The starting design was a nanobody modelled against a helical surface of a bacterial HTH dtxR-type domain-containing protein, with all three of its binding loops (CDR1, CDR2 and CDR3) in contact. All structures and outcomes here were predicted by a model, and none was tested experimentally.

Target sequence, possibly one domain of the protein: MNLGKSLEDYLETVLILQNKQGCVRSVDIACHMNFSKPSVCHAVKVLKEKGLLTMDAKGMLYLTATGRECAEKIYERHQFFTEQLVAAGVDEATAEQDACRIEHAISDTSFRKLKEKVGKGQ

Starting binder: EVQLVESGGGVVQPGRSLRLSCAASGFTFSIYSLHWVRQAPGKGLEWIGNIFYLGNTNYNPSLKSLVTISRDDSTNTLYLQMNSLRAEDTAIYYCARSVFYYKSDDRGALDSWGKGTLVTVSS

Predicted starting complex, target first:
């Protein structure tokens, strides 16, 4: 499933907030990403339509199994590229920003091959 | 329901070695970075080190020669090997999981903690 950067950022944010605080509402996403409430509301609607999120009667958001799989893929890429850039001598703040750009641009196949090479070449 | 359960603590004589374990469940262990932290009686938290999900480690410079962190993704277990233990190593030892936040000042917040295991170094 090819969601693009914006929707992938939203899914990753839901995963991060769920890990951090357990319960996630649209206002939590808006605060975390510094986005407007209408923009977040629209993104949540799209992600629900794609079967990646659900919302309960209290407005709490949950990743579906497919949504969690997508979010964890982006999170893994984030960790990988941040780690590789820091190991190469890039400062943590710059490495984090660059990883955030790279994590959406790389294909699944390329990432898997790169990860295998780094893991074996260590 | 993220769970981290430390084990392997107890009373040990100075100069001996000890290996602590941390059993993890409720999350995809293989993609998260993990940390060891300790707290001596009456002191603040002291970071021991971490291990990235692909196995690279970073250590507190003051402890680097005394400790080794490893992970086994097939058993979802994090390890801390400690050597040449001294009375000052008496502490509660915690394992913890980290989450990166690329748009937050919450730098490397440890979001899930075990209850800890007590290590007492005493003759």
């Amino acid at each position: 499933m090819n969601l693009g950067k914006s929707l992938e950022d939203y899914l990753e944010t839901v995963l991060i907030l769920q890990n951090k605080q357990g319960c996630v509402r649209s206002v939590d996403i808006a605060c975390h990403m510094n986005f407007s409430k209408p923009s977040v509301c629209h993104a949540v609607k799209v992600l629900k339509e794609k079967g990646l999120l659900t919302m309960d009667a209290k407005g709490m958001l949950y990743l579906t199994a497919t949504g969690r799989e997508c979010a964890e893929k982006i999170y893994e890429r984030h960790q990988f590229f941040t780690e590789q850039l820091v190991a190469a001598g890039v400062d943590e703040a710059t490495a984090e920003q660059d990883a955030c750009r790279i994590e959406h641009a790389i294909s699944d196949t390329s990432f898997r091959k790169l990860k295998e090479k780094v893991g074996k070449g260590q | 329901e993220v769970q981290l359960v430390e084990s392997g603590g107890g009373v040990v004589q100075p100069g001996r070695s000890l290996r602590l374990s941390c059993a993890a469940s409720g999350f995809t262990f293989s993609i998260y970075s993990l940390h060891w932290v300790r707290q001596a009686p009456g002191k603040g938290l002291e970071w021991i080190g971490n291990i990235f999900y692909l196995g690279n480690t970073n250590y507190n410079p003051s402890l680097k020669s005394l400790v080794t962190i490893s992970r086994d993704d097939s058993t979802n277990t994090l390890y801390l090997q400690m050597n040449s233990l001294r009375a000052e190593d008496t502490a509660i030892y915690y394992c913890a999981r980290s989450v990166f936040y690329y748009k937050s000042d919450d730098r490397g917040a440890l979001d899930s903690w075990g209850k800890g295991t007590l290590v007492t170094v005493s003759s």

Numbering runs sequentially along each chain, with no antibody scheme, and residues are the binder's unless labelled as the target's. In CDR1, Thr28, Ile31 and Tyr32 lay around target Glu72, Tyr75 and Glu76, with Tyr32 also reaching target Asn19. In CDR2, Phe52, Tyr53, Leu54 and Asn56 covered the stretch from target Glu76 to Glu83. In CDR3, Arg97 and Val99 met the patch at target Ile16 and Asn19. Each step edited the best design so far, called the parent sequence.

Step 1 was Ser33Asp + Tyr53Gln + Val99Ile. Ser33 had grazed target Gln79, Tyr53 had rested against target Glu76, Gln79 and Phe80, and Val99 against target Ile16 and Asn19. Predicted binding was greatly reduced, and the model could not place the binder reliably. Losing a ring and adding negative charge near a glutamate-rich helix were both plausible causes.

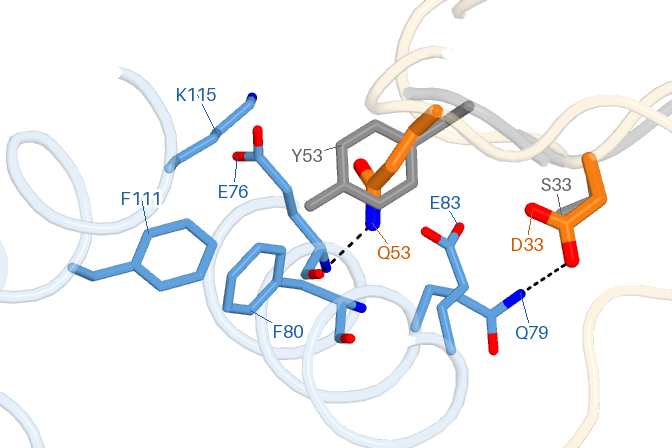
Tyr53Gln and Ser33Asp near target Glu76, Gln79 and Phe80, with old side chains gray, new ones orange and target residues blue. In every panel, a dashed line is a polar contact in that particular model; the text goes by what most predictions agree on, which may be fewer bonds.

Step 2, Arg97Ile + Val99Ala, changed the arginine hydrogen-bonded to target Asn19 and the valine lying against target Ile16 and Asn19. Predicted binding was essentially unchanged, so the parent sequence stayed. Both new side chains only brushed the target, while Tyr53 gained a hydrogen bond to target Glu76 and the CDR2 backbone bonded to target Glu83. These gains may have offset the losses.

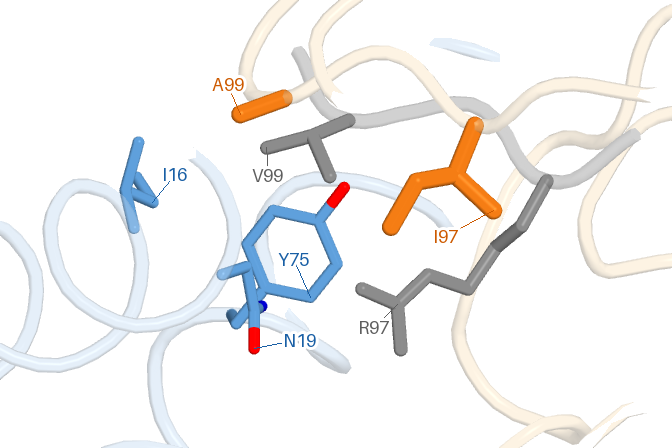
Val99Ala and Arg97Ile beside target Ile16, Asn19 and Tyr75.

Step 3 made Tyr32Gln + Ser98Leu. Tyr32 had hydrogen-bonded to target Asn19 and leaned on target Tyr75, which Ser98 only skimmed. The variant came out far behind in the prediction, with no dependable placement. Lost ring packing or crowding by leucine could have been responsible, but the pair did not separate them.

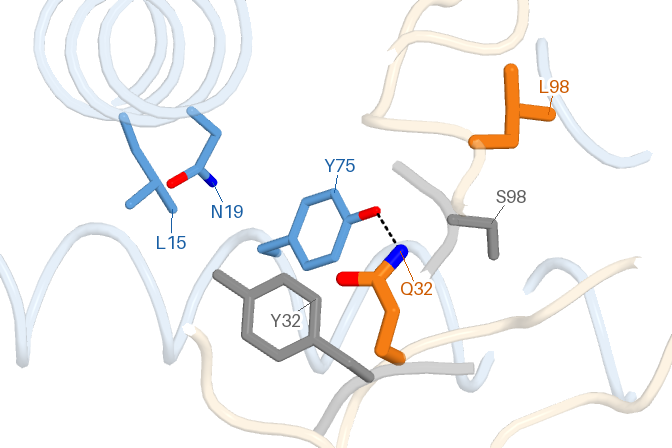
Tyr32Gln and Ser98Leu with target Leu15, Asn19 and Tyr75.

Step 4 introduced Asn56Arg + Phe100Tyr. Asn56 had hydrogen-bonded to target Glu83, and Phe100 in CDR3 had lightly touched target Ile16, Tyr75, His78 and Glu96. The pair was predicted to strengthen binding and was carried forward. Arg56 formed a salt bridge with target Glu83, pairing opposite charges. Tyr100 merely grazed target Tyr75, but its neighbour Tyr101 gained a hydrogen bond to target Glu12 and packing against target Tyr75 and His78. Either the charge pairing or a resettled CDR3 could have helped.

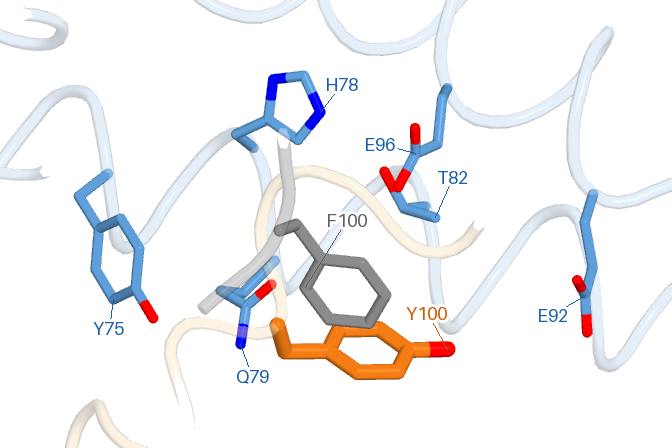
Phe100Tyr among target Tyr75, His78 and Glu96.

In step 5, Tyr53Met + Tyr100Asn, Tyr53 had been hydrogen-bonded to target Glu76 and packed against target Glu76, Gln79 and Phe80, while Tyr100 had skimmed target Tyr75. The prediction came out about level, and the edits were not kept. Met53 preserved the packing without the hydrogen bond, and Asn100 bonded to target Lys20. A flexible hydrophobic side chain apparently could stand in for the ring, although the new bond may have hidden a cost.

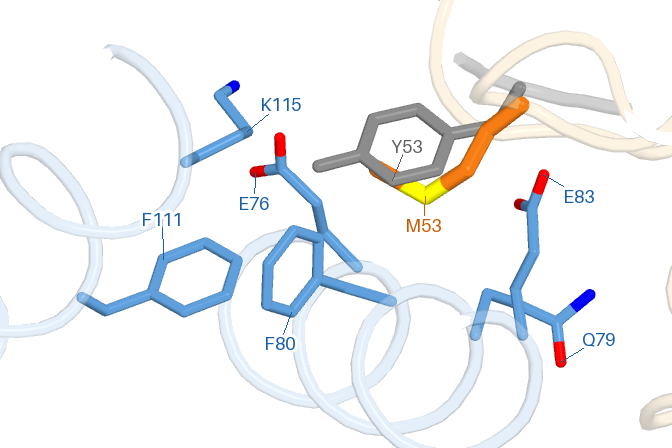
Tyr53Met against target Glu76, Gln79 and Phe80.

Step 6 combined Tyr32Gly + Phe52Tyr + Ser104Gln. Tyr32 had contacted target Asn19 and Tyr75, Phe52 had lain against target Glu83, and Ser104 in CDR3 had lacked a steady partner. By the model, this variant was more likely to bind, and it became the parent sequence. The backbones of Gly32 and Ser30 hydrogen-bonded to target Gln79, Tyr52 stayed on target Glu83, and Gln104 reached target His32. Leu54 also gained contact with target Glu83 and Gln84. Glycine may have let CDR1 settle closer while the longer glutamine extended the interface, but no edit could be credited alone.

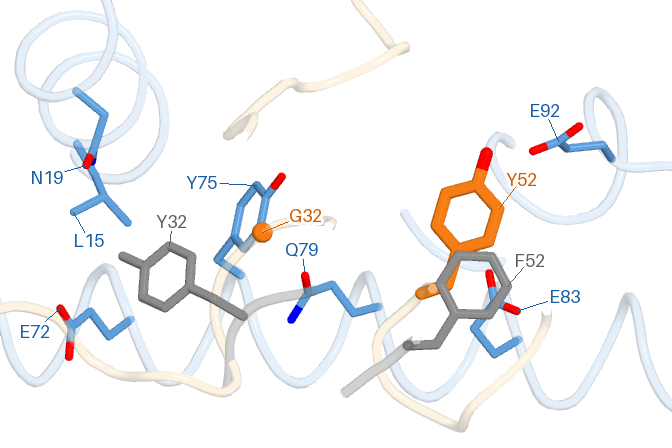
Tyr32Gly and Phe52Tyr with target Asn19, Tyr75, Gln79 and Glu83.

Step 7 was Thr28Ser + Arg56Phe. Thr28 had hydrogen-bonded to target Glu72, and Arg56 by now had salt bridges to target Glu83 and Glu92 and rested on target Val86. The edits were expected to hurt badly, and no trustworthy arrangement emerged. Phenylalanine cannot pair with acidic groups, which made it a likelier cause than the conservative serine.

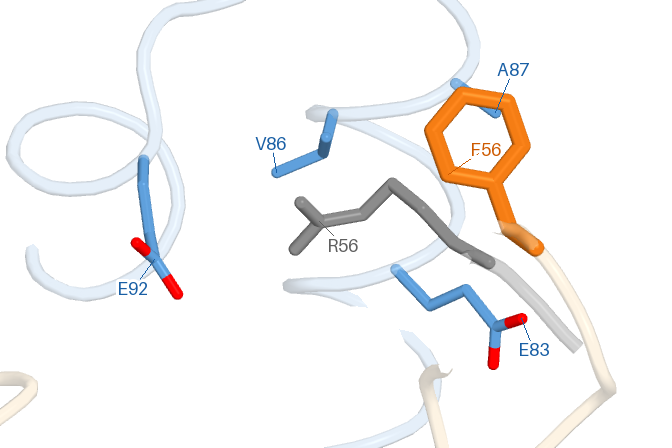
Arg56Phe near target Glu83, Val86 and Glu92.

Step 8, Tyr52Asp + Asp111Asn, replaced the ring on target Glu83 and a CDR3 aspartate that touched target Asn19 and formed a salt bridge with target Lys20. Predicted binding fell sharply, leaving the binder's position uncertain. Asp52 probably set negative charge against negative charge, while neutral Asn111 could not keep the salt bridge.

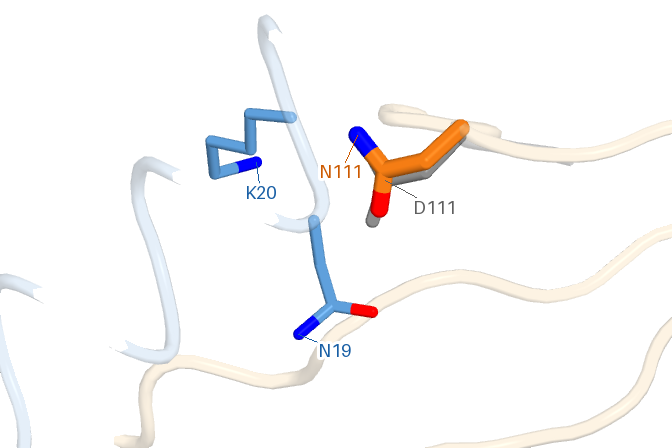
Asp111Asn, overlaid on the parent's pose, beside target Asn19 and Lys20.

Step 9 made Lys103Asp + Gln104Ser in CDR3. Lys103 had formed a salt bridge with target Asp9 and touched target Cys100, though it sat near the like-charged target Lys5. Gln104 had rested on target His32. The model rated the variant much less likely to bind and found no convincing fit. Charge reversal may have turned attraction to target Asp9 into repulsion, and serine may have been too short to reach the histidine.

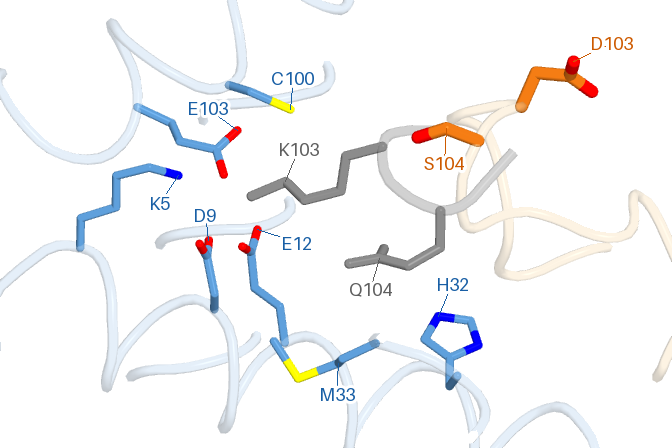
Lys103Asp and Gln104Ser, overlaid on the parent's pose, with target Lys5, Asp9, His32 and Cys100.

Step 10 tried Tyr53Phe + Leu54Asn + Lys103Tyr. Tyr53 had bonded to target Glu76, Leu54 had covered target Phe80, Glu83 and Gln84, and Lys103 had paired with target Asp9. Together the edits were predicted to weaken binding severely. With no reliable complex to inspect, the lost hydroxyl, hydrophobic packing and positive charge all remained suspects.

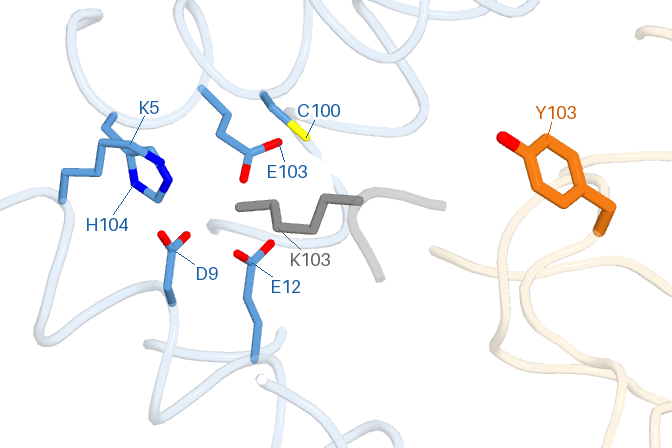
Lys103Tyr, superimposed on the parent's pose, near target Lys5, Asp9 and Cys100.

Step 11, Tyr52Arg + Lys103Asp, altered the ring on target Glu83 and the lysine paired with target Asp9. It came out far behind in the prediction, without a settled placement. Its overlap with step 9 cast suspicion on Asp103, although losing the ring at position 52 could also have mattered.

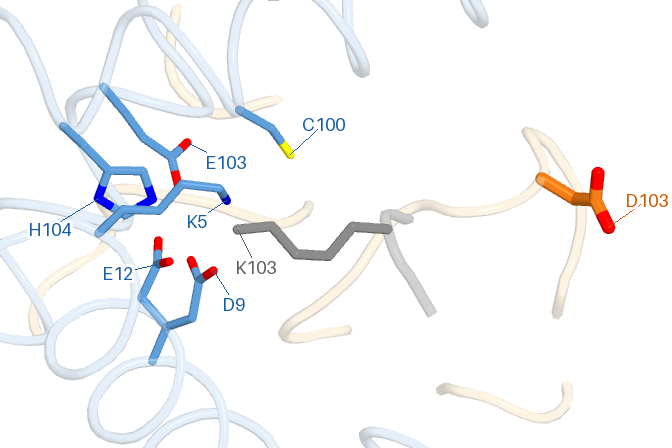
Lys103Asp, superimposed on the parent's pose, near target Lys5, Asp9 and Glu12.

Step 12 was Gly32Tyr + Tyr52Trp. The Gly32 backbone had bonded to target Gln79, and Tyr52 had packed against target Glu83. Predicted binding improved, and both edits entered the parent sequence. Tyr32 lay on target Tyr75 again, now hydrogen-bonding to target Glu72, while Trp52 spread across target Glu83, Val86 and Glu92. The Ser30 backbone switched from target Gln79 to target Lys120, and Tyr53 gained contact with that lysine and a backbone bond to target Glu83. Arg56 lost its salt bridges, suggesting that broader aromatic packing and the new bonds outweighed them.

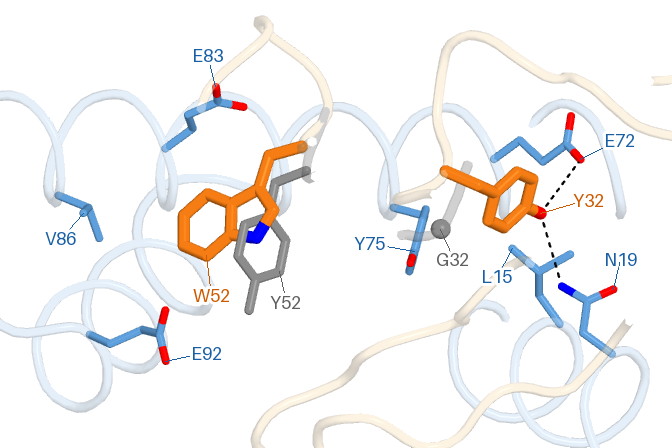
Tyr52Trp and Gly32Tyr with target Glu72, Tyr75, Glu83, Val86 and Glu92.

Step 13 combined Thr28Met + Trp52Glu + Arg56Tyr. Thr28 had bonded to target Glu72, Trp52 had covered target Glu83, Val86 and Glu92, and Arg56 had lain against target Glu83 and Val86. The variant was far less likely to bind, by the model, which could not seat it with confidence. Adding an acid and removing a base beside target glutamates probably hurt, and methionine lacked threonine's hydroxyl.

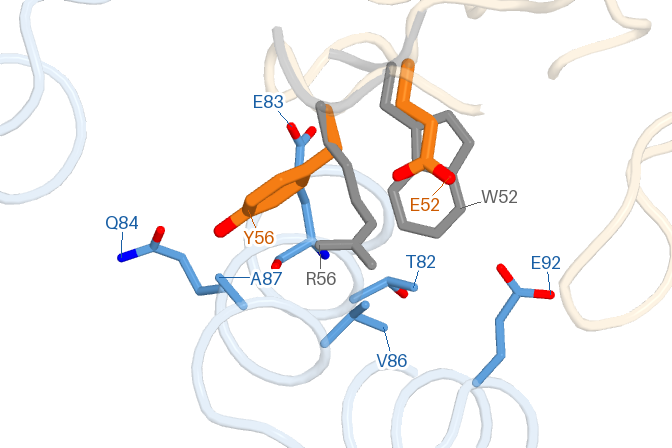
Arg56Tyr and Trp52Glu, overlaid on the parent's pose, near target Glu83, Val86 and Glu92.

Step 14 made Tyr53Gln + Tyr100Leu. Tyr53 had contacted target Glu76, Gln79, Phe80 and Lys120, while Tyr100 had touched target Glu96 and bonded through its backbone to target Tyr75. Predicted binding was much reduced. Gln53 hydrogen-bonded to target Lys115 and the backbone of target Glu76 but packed only against target Phe80, and Leu100 met target Ile16 and Tyr75. Tyr32 lost its bond to target Glu72, and Trp52 its contact with target Val86. The new contacts seemingly could not repay thinner packing at position 53 and the losses elsewhere.

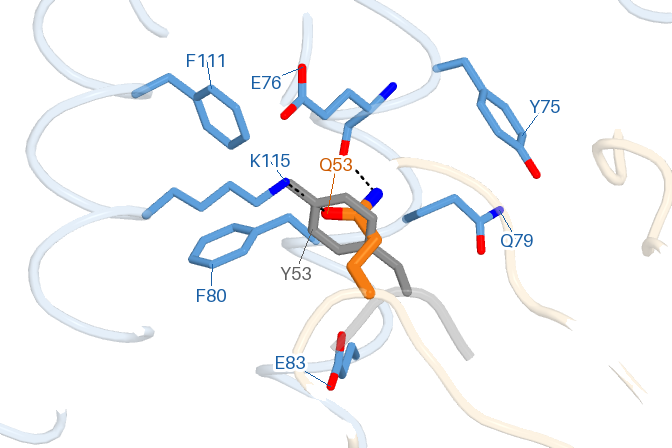
Tyr53Gln among target Glu76, Gln79, Phe80 and Lys115.

Step 15, Trp52Tyr + Tyr53Met, changed the neighbouring rings, the first on target Glu83, Val86 and Glu92 and the second on target Glu76, Gln79, Phe80 and Lys120. The pair was expected to hurt greatly. The binder shifted, with Tyr52 scarcely reaching target Glu83 and Leu54 leaving target Gln84 and Lys120, though Met53 kept most of its predecessor's packing. Both residues had been tolerated earlier, so the cost probably reflected what this parent sequence had gained around the larger side chains.

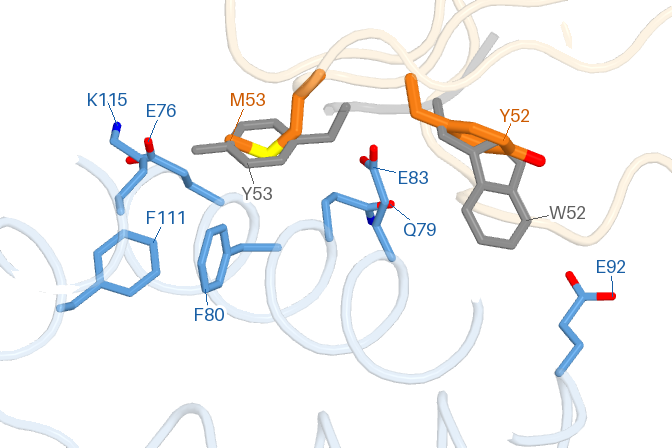
Tyr53Met and Trp52Tyr with target Glu76, Phe80, Glu83 and Glu92.

Step 16 introduced Leu54Lys + Tyr102Lys + Asp111Gln. Leu54 had nestled against target Phe80, Glu83, Gln84 and Lys120, Tyr102 against target Glu96, Gln97 and Cys100, and Asp111 against target Asn19. The prediction put the variant far behind and gave no reliable geometry. Lysine may have been a poor substitute at these packing positions despite the nearby acids, and Lys54 may have been repelled by target Lys120.

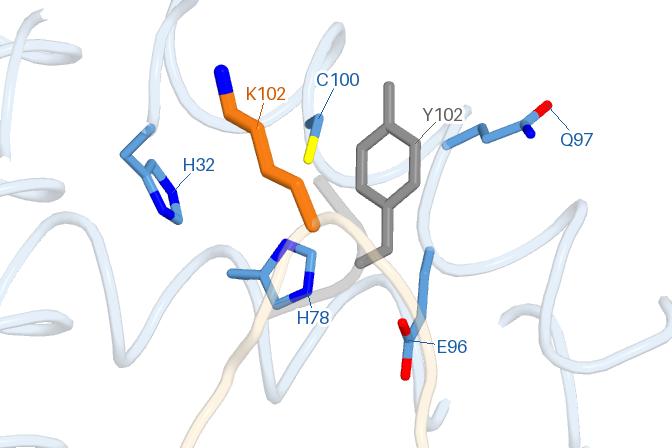
Tyr102Lys beside target Glu96, Gln97 and Cys100.

Step 17 was Tyr32Arg + Tyr53Met. Tyr32 had engaged target Glu72 and Tyr75, and Tyr53 had bonded to target Glu76 within its broad packing patch. Predicted binding was reduced, though less steeply than in step 16. The binder moved, Arg32 only brushed target Asn19, and Met53 kept packing on target Glu76, Gln79 and Phe80. Tyr100 gained contact with target Leu15, Ile16 and Asn19, apparently too little to replace what the edited tyrosines had supplied.

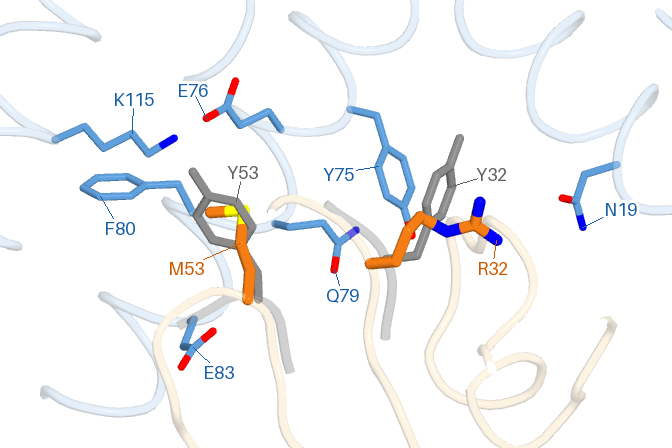
Tyr53Met and Tyr32Arg with target Asn19, Tyr75, Glu76 and Phe80.

Step 18 made Ile31Phe + Trp52Tyr + Tyr101Phe. Ile31 had fitted among target Glu72, Tyr75 and Glu76, Trp52 had spanned target Glu83, Val86 and Glu92, and Tyr101 had lain on target Glu12 and Ile16. The edits were predicted to weaken binding drastically, and the placement was uncertain. Crowding at position 31 or reduced coverage at position 52 was plausible, but there were no dependable contacts to explain the result.

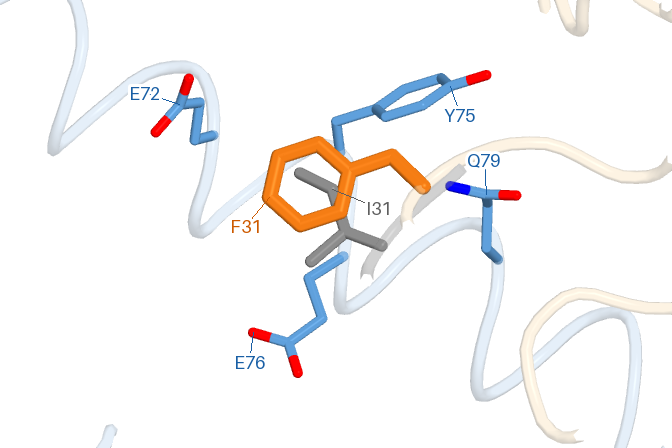
Ile31Phe among target Glu72, Tyr75, Glu76 and Gln79.

The best design overall came from step 12 and stood far ahead of the start in the prediction, with a confidently modelled interface. It carried Phe52Trp + Asn56Arg + Phe100Tyr + Ser104Gln, position 32 having returned to tyrosine.

Final binder: EVQLVESGGGVVQPGRSLRLSCAASGFTFSIYSLHWVRQAPGKGLEWIGNIWYLGRTNYNPSLKSLVTISRDDSTNTLYLQMNSLRAEDTAIYYCARSVYYYKQDDRGALDSWGKGTLVTVSS

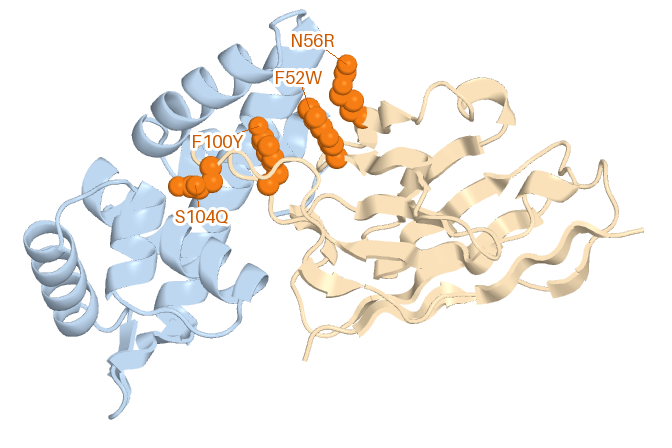
The whole final complex, with the target pale blue, the binder pale orange and side chains that differ from the start as orange spheres.

The predictions favored broad aromatic and hydrophobic coverage of the target's helical face from Glu72 to Val86. CDR2 carried much of it, with a large ring at position 52, tyrosine at 53, leucine at 54 and arginine at 56, while its backbone hydrogen-bonded to target Glu83. CDR1 contributed a hydroxyl at position 28, isoleucine at 31 and tyrosine at 32, although glycine also served at 32 in one setting. CDR3 widened the footprint with tyrosines at 100 to 102 and glutamine at 104, and kept lysine at 103 and aspartate at 111. Positions 97 and 99 looked more forgiving in the starting design.

The predictions disfavored variants that put acids at 33, 52 or 103, polar or charged replacements at the packing positions 53, 54 and 102, or a ring in place of Arg56. Because every step changed several residues, these were preferences among combinations and did not establish the effect of any single edit.